Substitutions in a helical minibinder against a Rhodobacterales OmpH protein

An isoleucine flanked by arginines stands out near one end of this site, a long, helical and heavily charged surface on an OmpH family outer membrane protein from Rhodobacterales. The binder was a 70-residue design with two helices.

Target sequence: MRAFVRGVFIAATLSMTLPVAASAQDAATLRSPVLVVEPERLYRDSAFGQRISQDIAEQSAELARENRRIEAELEAEEKDLTEQRRTLEPAAFRELADAFDEKVRELRREQENKARAIIRQRETGLQEFLTAAAPVLEQMMQEAGAVVVLERQTVFLSLSAIDITEAALERINQEIGDGSAAPEE

Starting binder: SNDELMEKLIDAWREFNNKFYPKVRYPYYDLAADDDEGNEEKRKLAEAAWKLFRKLHQLYLDFKEWFLRQ

The predicted pose of the binder on its target:
């Protein structure tokens, strides 16, 4: 959707220097009972969120490579077993086939459990970020005299002066970094 | 959520695979060594079933990989 039409309301009273100066100065001296933030941007663009995303991407790529290696090995063993079918007694072959089928089941189960672990890591990482960032946001609320921070997507209109997304992102990065150091809590 | 649905899909695939892999694989094993001319149609069906099962498994793996990258 187009946000350009907001310009008529703002452009009538503002210059290029007013929006920039107001934003920077409002972040330093802002007083408001209500603040607005883009929470998906805080997670996505923070050093903390980027580290989590990188860790998950690396683990997902490693799991994919391991899956391909295991499946190639199982395919080679399957072909060898199929060739042995011609030369073994039926009972001896059945024992080998049963052992191979159990190996297949166990290896595939292990890989599926690793996929679940990555899924849980994605959820845990988001929760860790929210937990680590909450004190920073609470401090910013106290400094502004705010009693609430609203998600921007739930707000029909807001002045840019009460949107703390940029200031919060910078401060979260400054205070908690990528979260790999000693936890704040 | 999509994560919960994916975990359920992993469970469902595991159960399906455990029940049907031997049933598709053993006819393929047995008929691969069988040169009886009366069994050629069975050999072709067993090969087709095994190839389809492997294709289904590959699609599952590809979908799971795609999902984890989201």
């Amino acid at each position: 959707m187009r946000a350009f039409v907001r310009g008529v309301f703002i452009a009538a009273t503002l210059s290029m220097t007013l929006p920039v100066a107001a934003s920077a100065q409002d972040a330093a001296t802002l007083r408001s009972p209500v603040l607005v933030v883009e929470p998906e941007r805080l997670y996505r663009d923070s050093a903390f969120g980027q580290r989590i995303s990188q860790d998950i991407a690396e683990q997902s790529a490693e799991l994919a490579r391991e899956n391909r290696r295991i499946e190639a090995e199982l395919e080679a063993e399957e072909k060898d077993l199929t060739e042995q079918r011609r030369t073994l007694e039926p009972a001896a072959f059945r024992e080998l086939a049963d052992a191979f089928d159990e190996k297949v089941r166990e290896l595939r189960r292990e890989q599926e459990n690793k996929a679940r672990a990555i899924i849980r890591q994605r959820e845990t990482g988001l929760q860790e970020f929210l937990t680590a960032a909450a004190p920073v946001l609470e401090q910013m609320m106290q400094e502004a005299g705010a009693v609430v921070v609203l998600e921007r997507q739930t707000v029909f209109l807001s002045l840019s002066a009460i949107d703390i997304t940029e200031a919060a992102l910078e401060r979260i990065n400054q205070e908690i970094g990528d979260g790999s150091a000693a936890p704040e809590e | 959520s999509n994560d919960e649905l994916m975990e359920k899909l992993i469970d469902a695939w595991r159960e399906f695979n455990n029940k049907f892999y031997p049933k598709v694989r053993y006819p393929y094993y047995d008929l691969a060594a069988d040169d009886d001319e009366g069994n050629e149609e069975k050999r072709k069906l067993a090969e087709a079933a095994w190839k389809l099962f492997r294709k289904l498994h590959q699609l599952y793996l590809d979908f799971k990989e795609w999902f984890l990258r989201q």

Every structure and outcome here reflects a prediction of the interface, and none was measured at the bench. Each candidate was made from, and compared with, the best design so far, which I call the template. Residues numbered above 70 belong to the target, including that isoleucine, Ile119; lower numbers are the binder's unless I say otherwise.

1. Following Arg14→Gln/Tyr29→Ile, the binder was predicted to bind far less tightly. Both positions lay in the first helix, where Arg14 had formed a salt bridge with Glu112 and Tyr29 had rested against Phe93 and Ala97. The candidate could not be placed reliably, and neither substitution could be blamed individually.

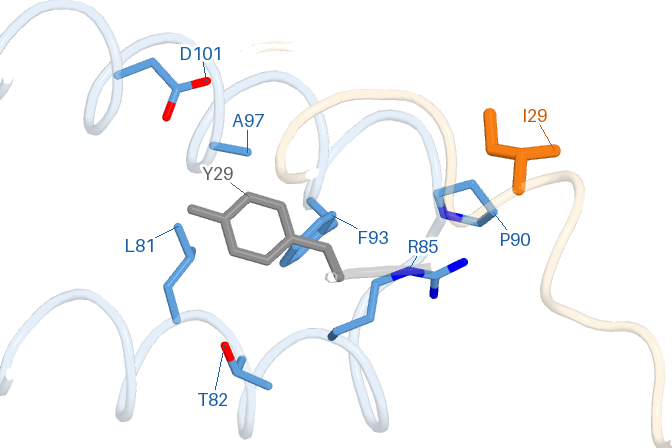
Tyr29→Ile overlaid on the earlier pose near Phe93 and Ala97, with the old side chain gray, the new one orange and target residues blue. Each close-up shows one of several predicted models, with close polar atoms joined by dashes; the text goes by what most predictions agree on, which may be fewer bonds.

2. With Tyr60→Asp installed, the design was modelled as a much inferior binder, with no dependable pose. Tyr60, in the second helix, had only grazed Glu112. Putting a carboxylate near that glutamate may have caused repulsion, or the ring may have supported the binder's own fold.

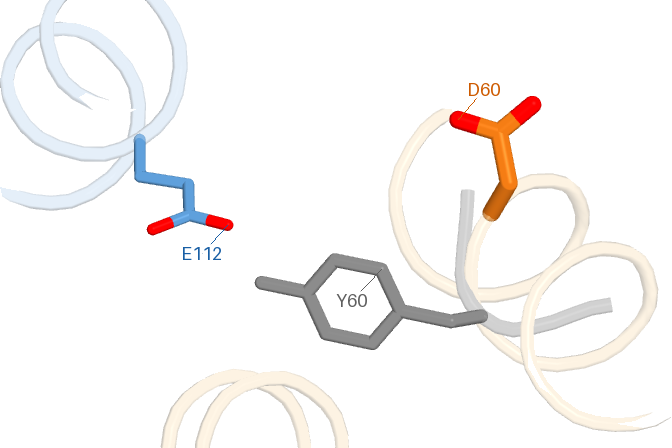
Tyr60→Asp overlaid on the earlier pose beside Glu112.

3. Judged against the template, the Asp30→Tyr variant's predicted hold was far looser. Asp30, late in the first helix, had paired with Arg85. The model found no convincing placement, plausibly because a bulky neutral ring could not replace an acid facing this basic patch.

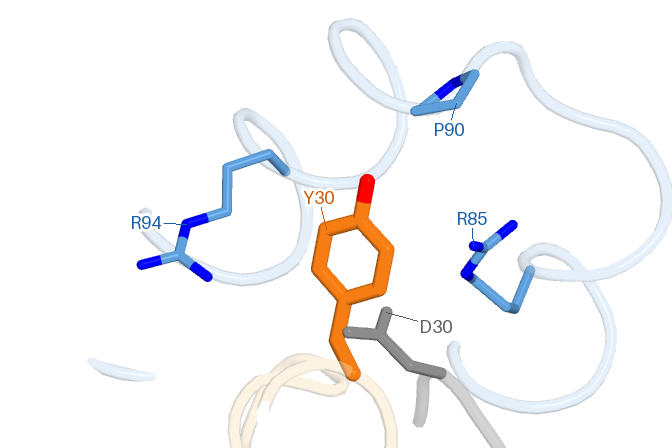
Asp30→Tyr overlaid on the earlier pose near Arg85, Pro90 and Arg94.

4. The Glu7→Asp/Asp11→Thr variant was expected to bind more weakly than the template, and its pose was uncertain. Glu7 had lain against Ile119, while Asp11 had formed a salt bridge with Arg116. Shortening the first or neutralizing the second could have explained the loss.

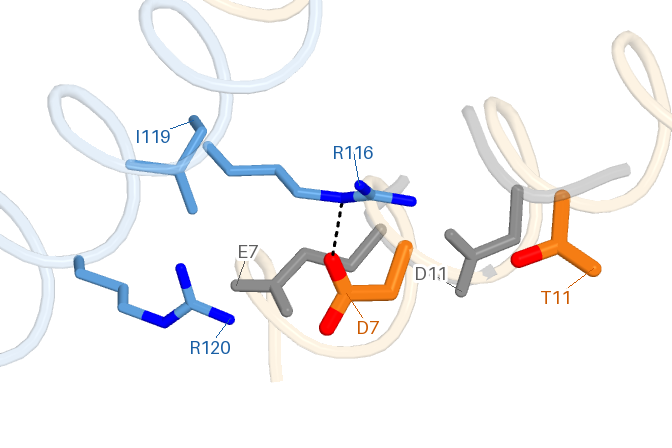
Glu7→Asp/Asp11→Thr with Arg116, Ile119 and Arg120.

5. After Asp3→Arg/Tyr60→His, predicted binding was much weaker, and no trustworthy pose emerged. Asp3, near the amino terminus, had touched Ile119 and Glu123 and paired with Arg122. Reversing its charge presumably turned that attraction into repulsion, although replacing Tyr60 had already been costly by itself.

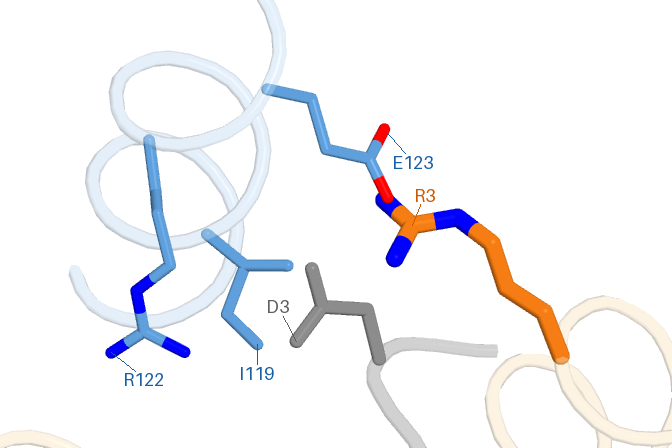
Asp3→Arg overlaid on the earlier pose near Ile119, Arg122 and Glu123.

6. Carrying Asn17→Trp/Leu68→Asp, the design came out as a far poorer binder in the prediction, without a settled pose. Asn17 had merely brushed Arg108, whereas Leu68, near the end of the second helix, had nestled against Ala115, Ile118 and Ile119. A charge on that nonpolar patch was the likelier problem, but the bulky tryptophan could not be ruled out.

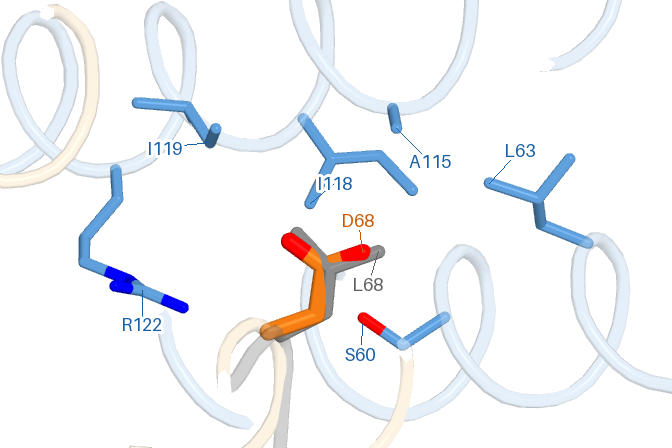
Leu68→Asp overlaid on the earlier pose near Ala115, Ile118, Ile119 and Arg122.

7. The computed grip of Tyr28→Leu/Asp30→Ser was looser than the template's, and its placement was unreliable. Tyr28 had made only glancing contact with Glu78 and Thr82. Serine removed the charge that paired with Arg85, so this result, like candidate 3, suggested that position 30 suited an acid.

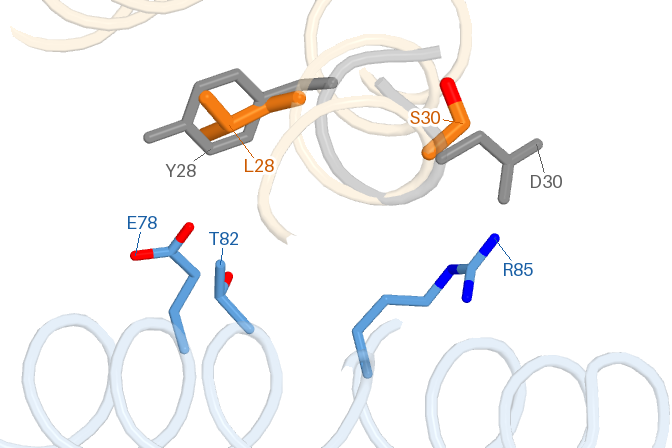
Tyr28→Leu/Asp30→Ser with Glu78, Thr82 and Arg85.

8. Glu7→Arg/Tyr26→Phe was expected to bind far more weakly, and gave no credible pose. Tyr26 had hydrogen-bonded to Asp98 and Asp101 through a hydroxyl that phenylalanine lacks. Arg7 also brought positive charge toward Arg116 and Arg120, so either substitution might have hurt.

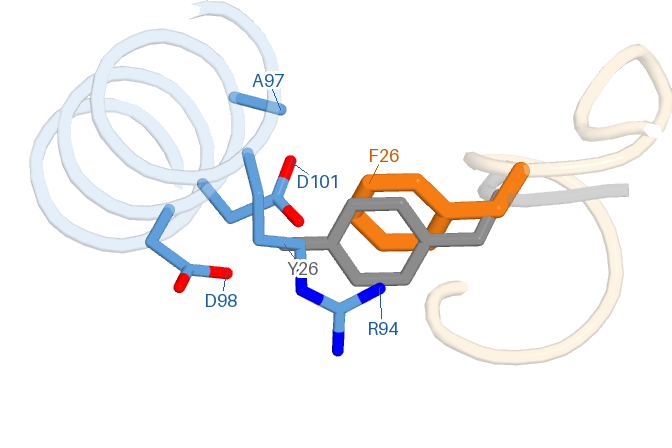
Tyr26→Phe overlaid on the earlier pose near Arg94, Asp98 and Asp101.

9. Following Arg54→Lys, the binder was predicted to bind more tightly. Arg54, midway along the second helix, had leaned on Glu75 and formed a salt bridge with it; lysine paired with Glu78 instead. The shorter cation perhaps fitted this acidic stretch better. This candidate became the template.

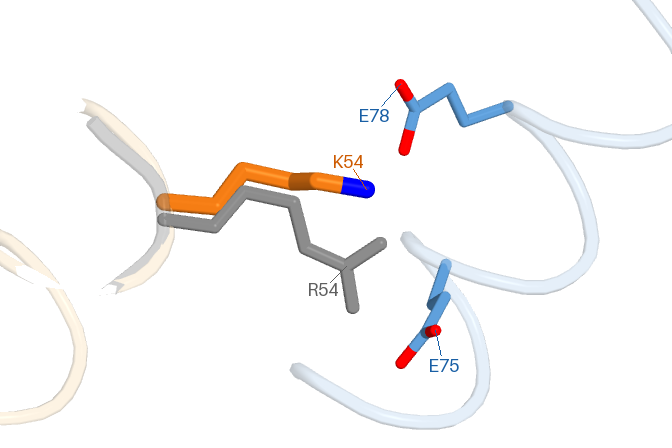
Arg54→Lys with Glu75 and Glu78.

10. With Glu7→Leu/Ala32→Leu installed, the design was modelled as a superior binder. Glu7, by now paired with Arg116, gave way to a leucine lying against Arg116, Ile119 and Arg120. Ala32 had scarcely reached Arg85, whereas Leu32 met both it and Thr82. Arginine has a hydrocarbon stem, and covering such surfaces probably outweighed the lost salt bridge. Both substitutions were carried forward.

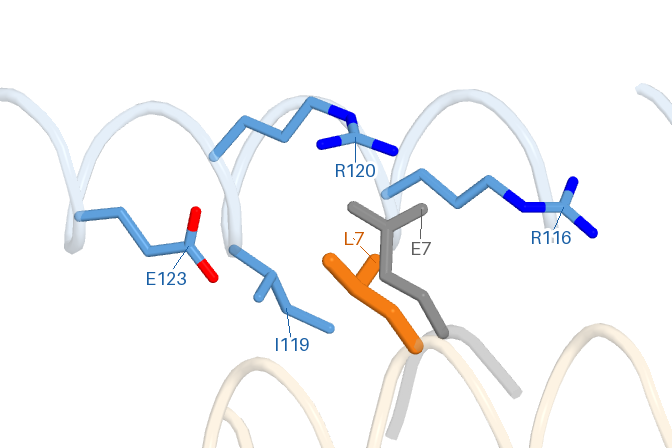
Glu7→Leu with Arg116, Ile119, Arg120 and Glu123.

11. Against the new template, the Leu7→Val/Glu65→Asp variant's predicted hold was far looser. Val7 kept Ile119 but lost Arg116 and Arg120. In the second helix, Glu65 had touched the target's Ala64 and paired with the target's Arg68, while Asp65 lost that salt bridge and only skimmed the surface. Both replacements appeared too short.

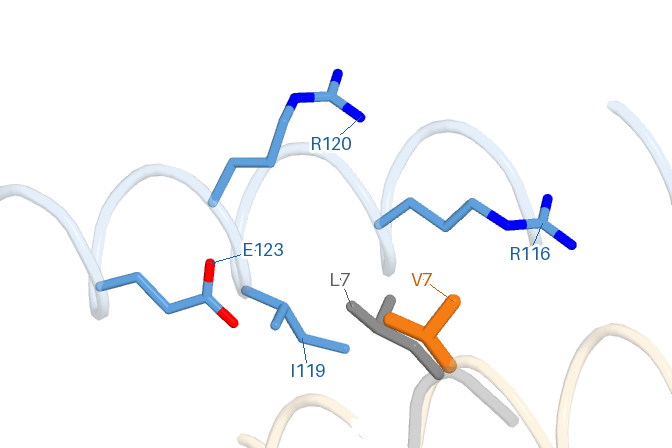
Leu7→Val with Arg116, Ile119, Arg120 and Glu123.

12. The Glu4→Ala/Lys54→Val variant was expected to bind much more weakly, and could not be positioned with confidence. Glu4 had hardly contacted Glu123, so losing the salt bridge between Lys54 and Glu78 seemed the stronger explanation. Valine also favors helices less than lysine does.

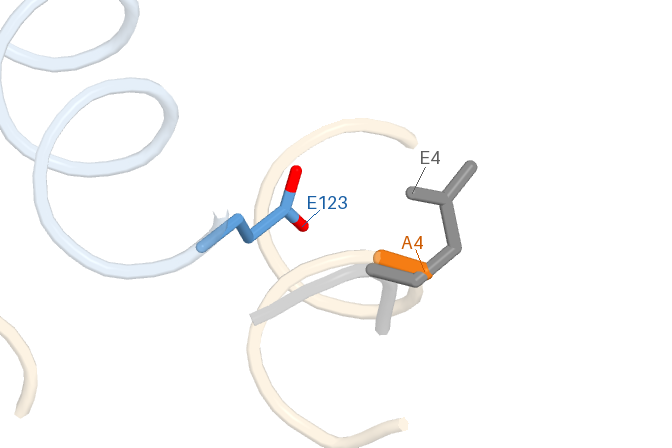
Glu4→Ala beside Glu123.

13. After Asp3→Tyr/Arg14→Tyr, the binder was predicted to bind less tightly. Tyr3 still touched Ile119 and Glu123 and lay against Arg122, but without the salt bridge. Tyr14 kept a contact with Arg109 and gave up the pairing with Glu112. The rings apparently did not repay the lost charge interactions.

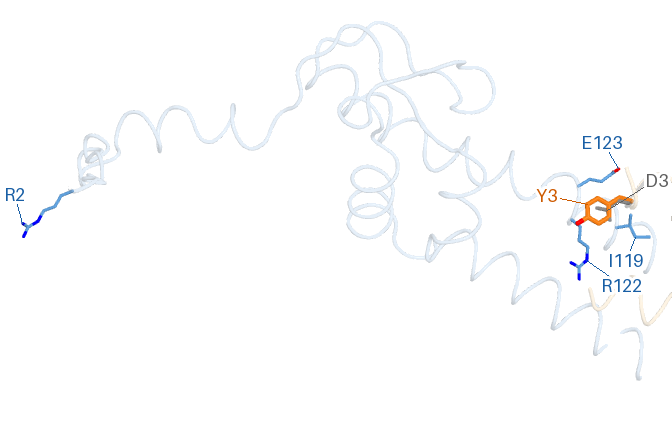
Asp3→Tyr with the target's Arg2, Ile119, Arg122 and Glu123.

14. With Glu4→Asp/Arg25→Lys, the design was computed to be a much inferior binder. Arg25, in the first helix, had bridged Glu78 and Asp101 while touching Phe100. The pose shifted, leaving Lys25 just within reach of Glu112 and moving position 4 from the edge of Glu123 to the edge of Arg85. Arginine's broad, forked tip may have been what held both acids at once.

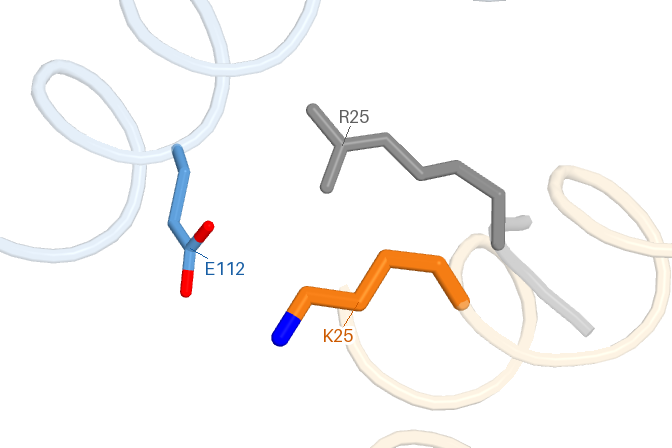
Arg25→Lys near Glu112, with the old binder overlaid on the new pose.

15. The modelled hold of Tyr26→Arg/Tyr29→Ile was firmer than the template's. Tyr26 had by then kept only faint contacts, whereas Arg26 formed a salt bridge with Asp98, despite nearby Arg94. Ile29 lost Leu81 but kept Phe93 and Ala97, and Leu32 and Ala33 gained Phe93 and Pro90, respectively. This end seemed to seat better, though Arg14 lost its pairing with Glu112. The same Tyr29→Ile had appeared in candidate 1, so its partner substitution or background evidently mattered. This candidate became the template.

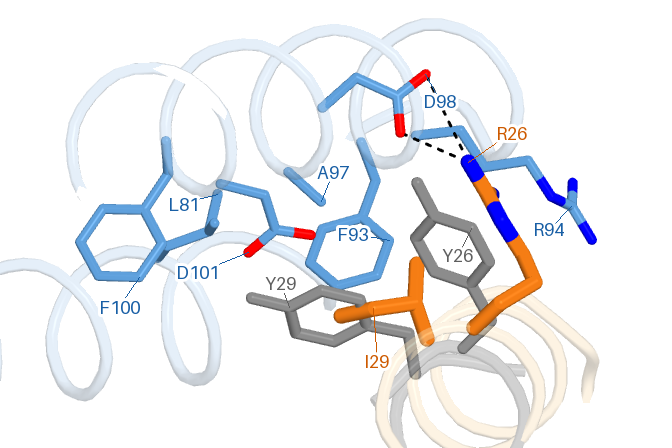
Tyr26→Arg/Tyr29→Ile with Phe93, Arg94, Ala97, Asp98 and Asp101.

16. Arg25→Lys/Ile29→Arg was expected to bind far more weakly, and yielded no reliable pose. It again removed the arginine spanning Glu78 and Asp101, and it placed a charge where isoleucine had met nonpolar Phe93 and Ala97. Either could have been responsible.

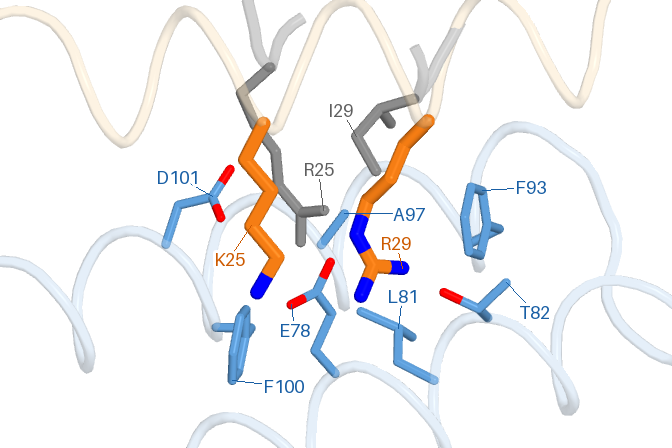
Arg25→Lys/Ile29→Arg overlaid on the earlier pose near Glu78, Phe93, Ala97 and Asp101.

17. Following Leu7→Tyr/Arg14→Glu, the binder was predicted to bind about as tightly as the template. Tyr7 kept leucine's contacts with Arg116 and Ile119, reached Arg120 and added hydrogen bonds to the target's backbone. Glu14 replaced a like-charge encounter with Arg116 by a salt bridge. Phe67 lost Ile119, but the contacts did not clearly explain the lack of gain. The template stayed.

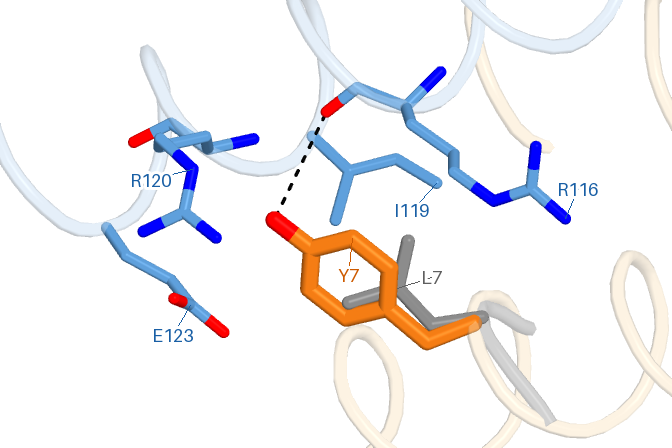
Leu7→Tyr with Arg116, Ile119, Arg120 and Glu123.

18. With Leu7→Tyr/Tyr21→Glu installed, the design was modelled as an inferior binder. Tyr7 again covered Arg116 and Ile119, and also hydrogen-bonded to Glu123. Tyr21 had lain against Val104 and hydrogen-bonded to Asp101; Glu21 instead paired with Arg108, and Arg25 lost its bridge to Glu78. Since Tyr7 had been tolerated in candidate 17, losing Tyr21 was the more probable cause.

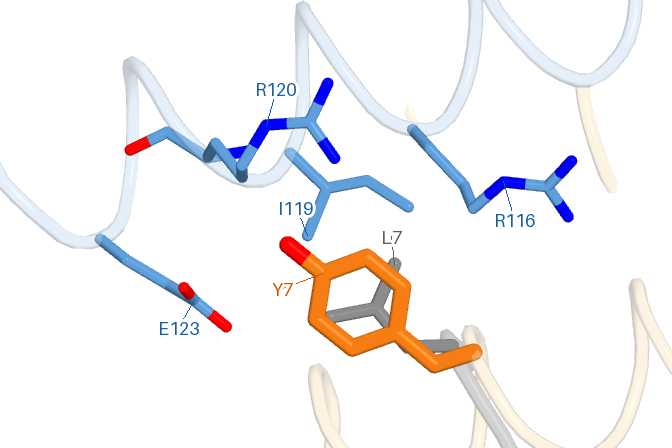
Leu7→Tyr with Arg116, Ile119, Arg120 and Glu123.

The best design was candidate 15, carrying Glu7→Leu/Tyr26→Arg/Tyr29→Ile/Ala32→Leu/Arg54→Lys. It was predicted to bind far better than the starting design, with a confidently modelled interface.

Final binder: SNDELMLKLIDAWREFNNKFYPKVRRPYIDLLADDDEGNEEKRKLAEAAWKLFKKLHQLYLDFKEWFLRQ

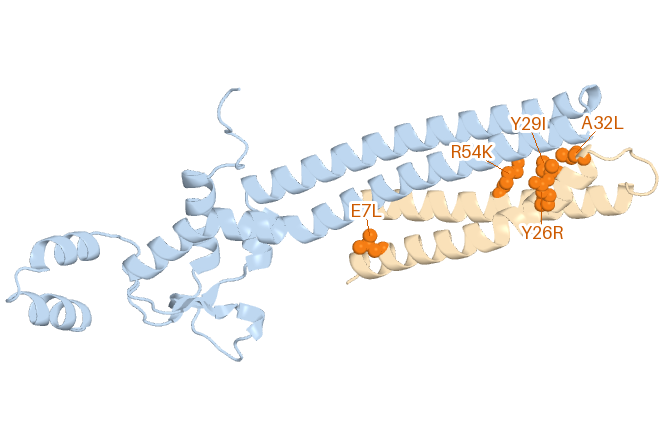
The final complex, with the target pale blue, the binder pale orange and side chains that differ from the start shown as orange spheres.

Overall, the predictions favored nonpolar contact at both ends of the site, with matched charges between and around them. Near Ile119, that meant Met6, Ile10, Phe67, Leu68 and a side chain at position 7 with at least leucine's reach. Near Phe93, it meant Ile29, Leu32 and Ala33. In the middle, Tyr21 covered Val104, while Arg25, Arg26 and Lys54 supplied positive charge to Glu78, Asp98 and Asp101. Acids at binder positions 3, 11, 30 and 65 faced the target's arginines, with Asp30 finally pairing with Arg94, and tyrosine was preferred at position 60.

The predictions disfavored removing those acids, shortening positions 7 and 65, exchanging Arg25 for lysine, and putting charges on the nonpolar patches. Most of these lessons came from paired substitutions, so they remained less certain than those for positions 30, 54 and 60, which were also changed alone.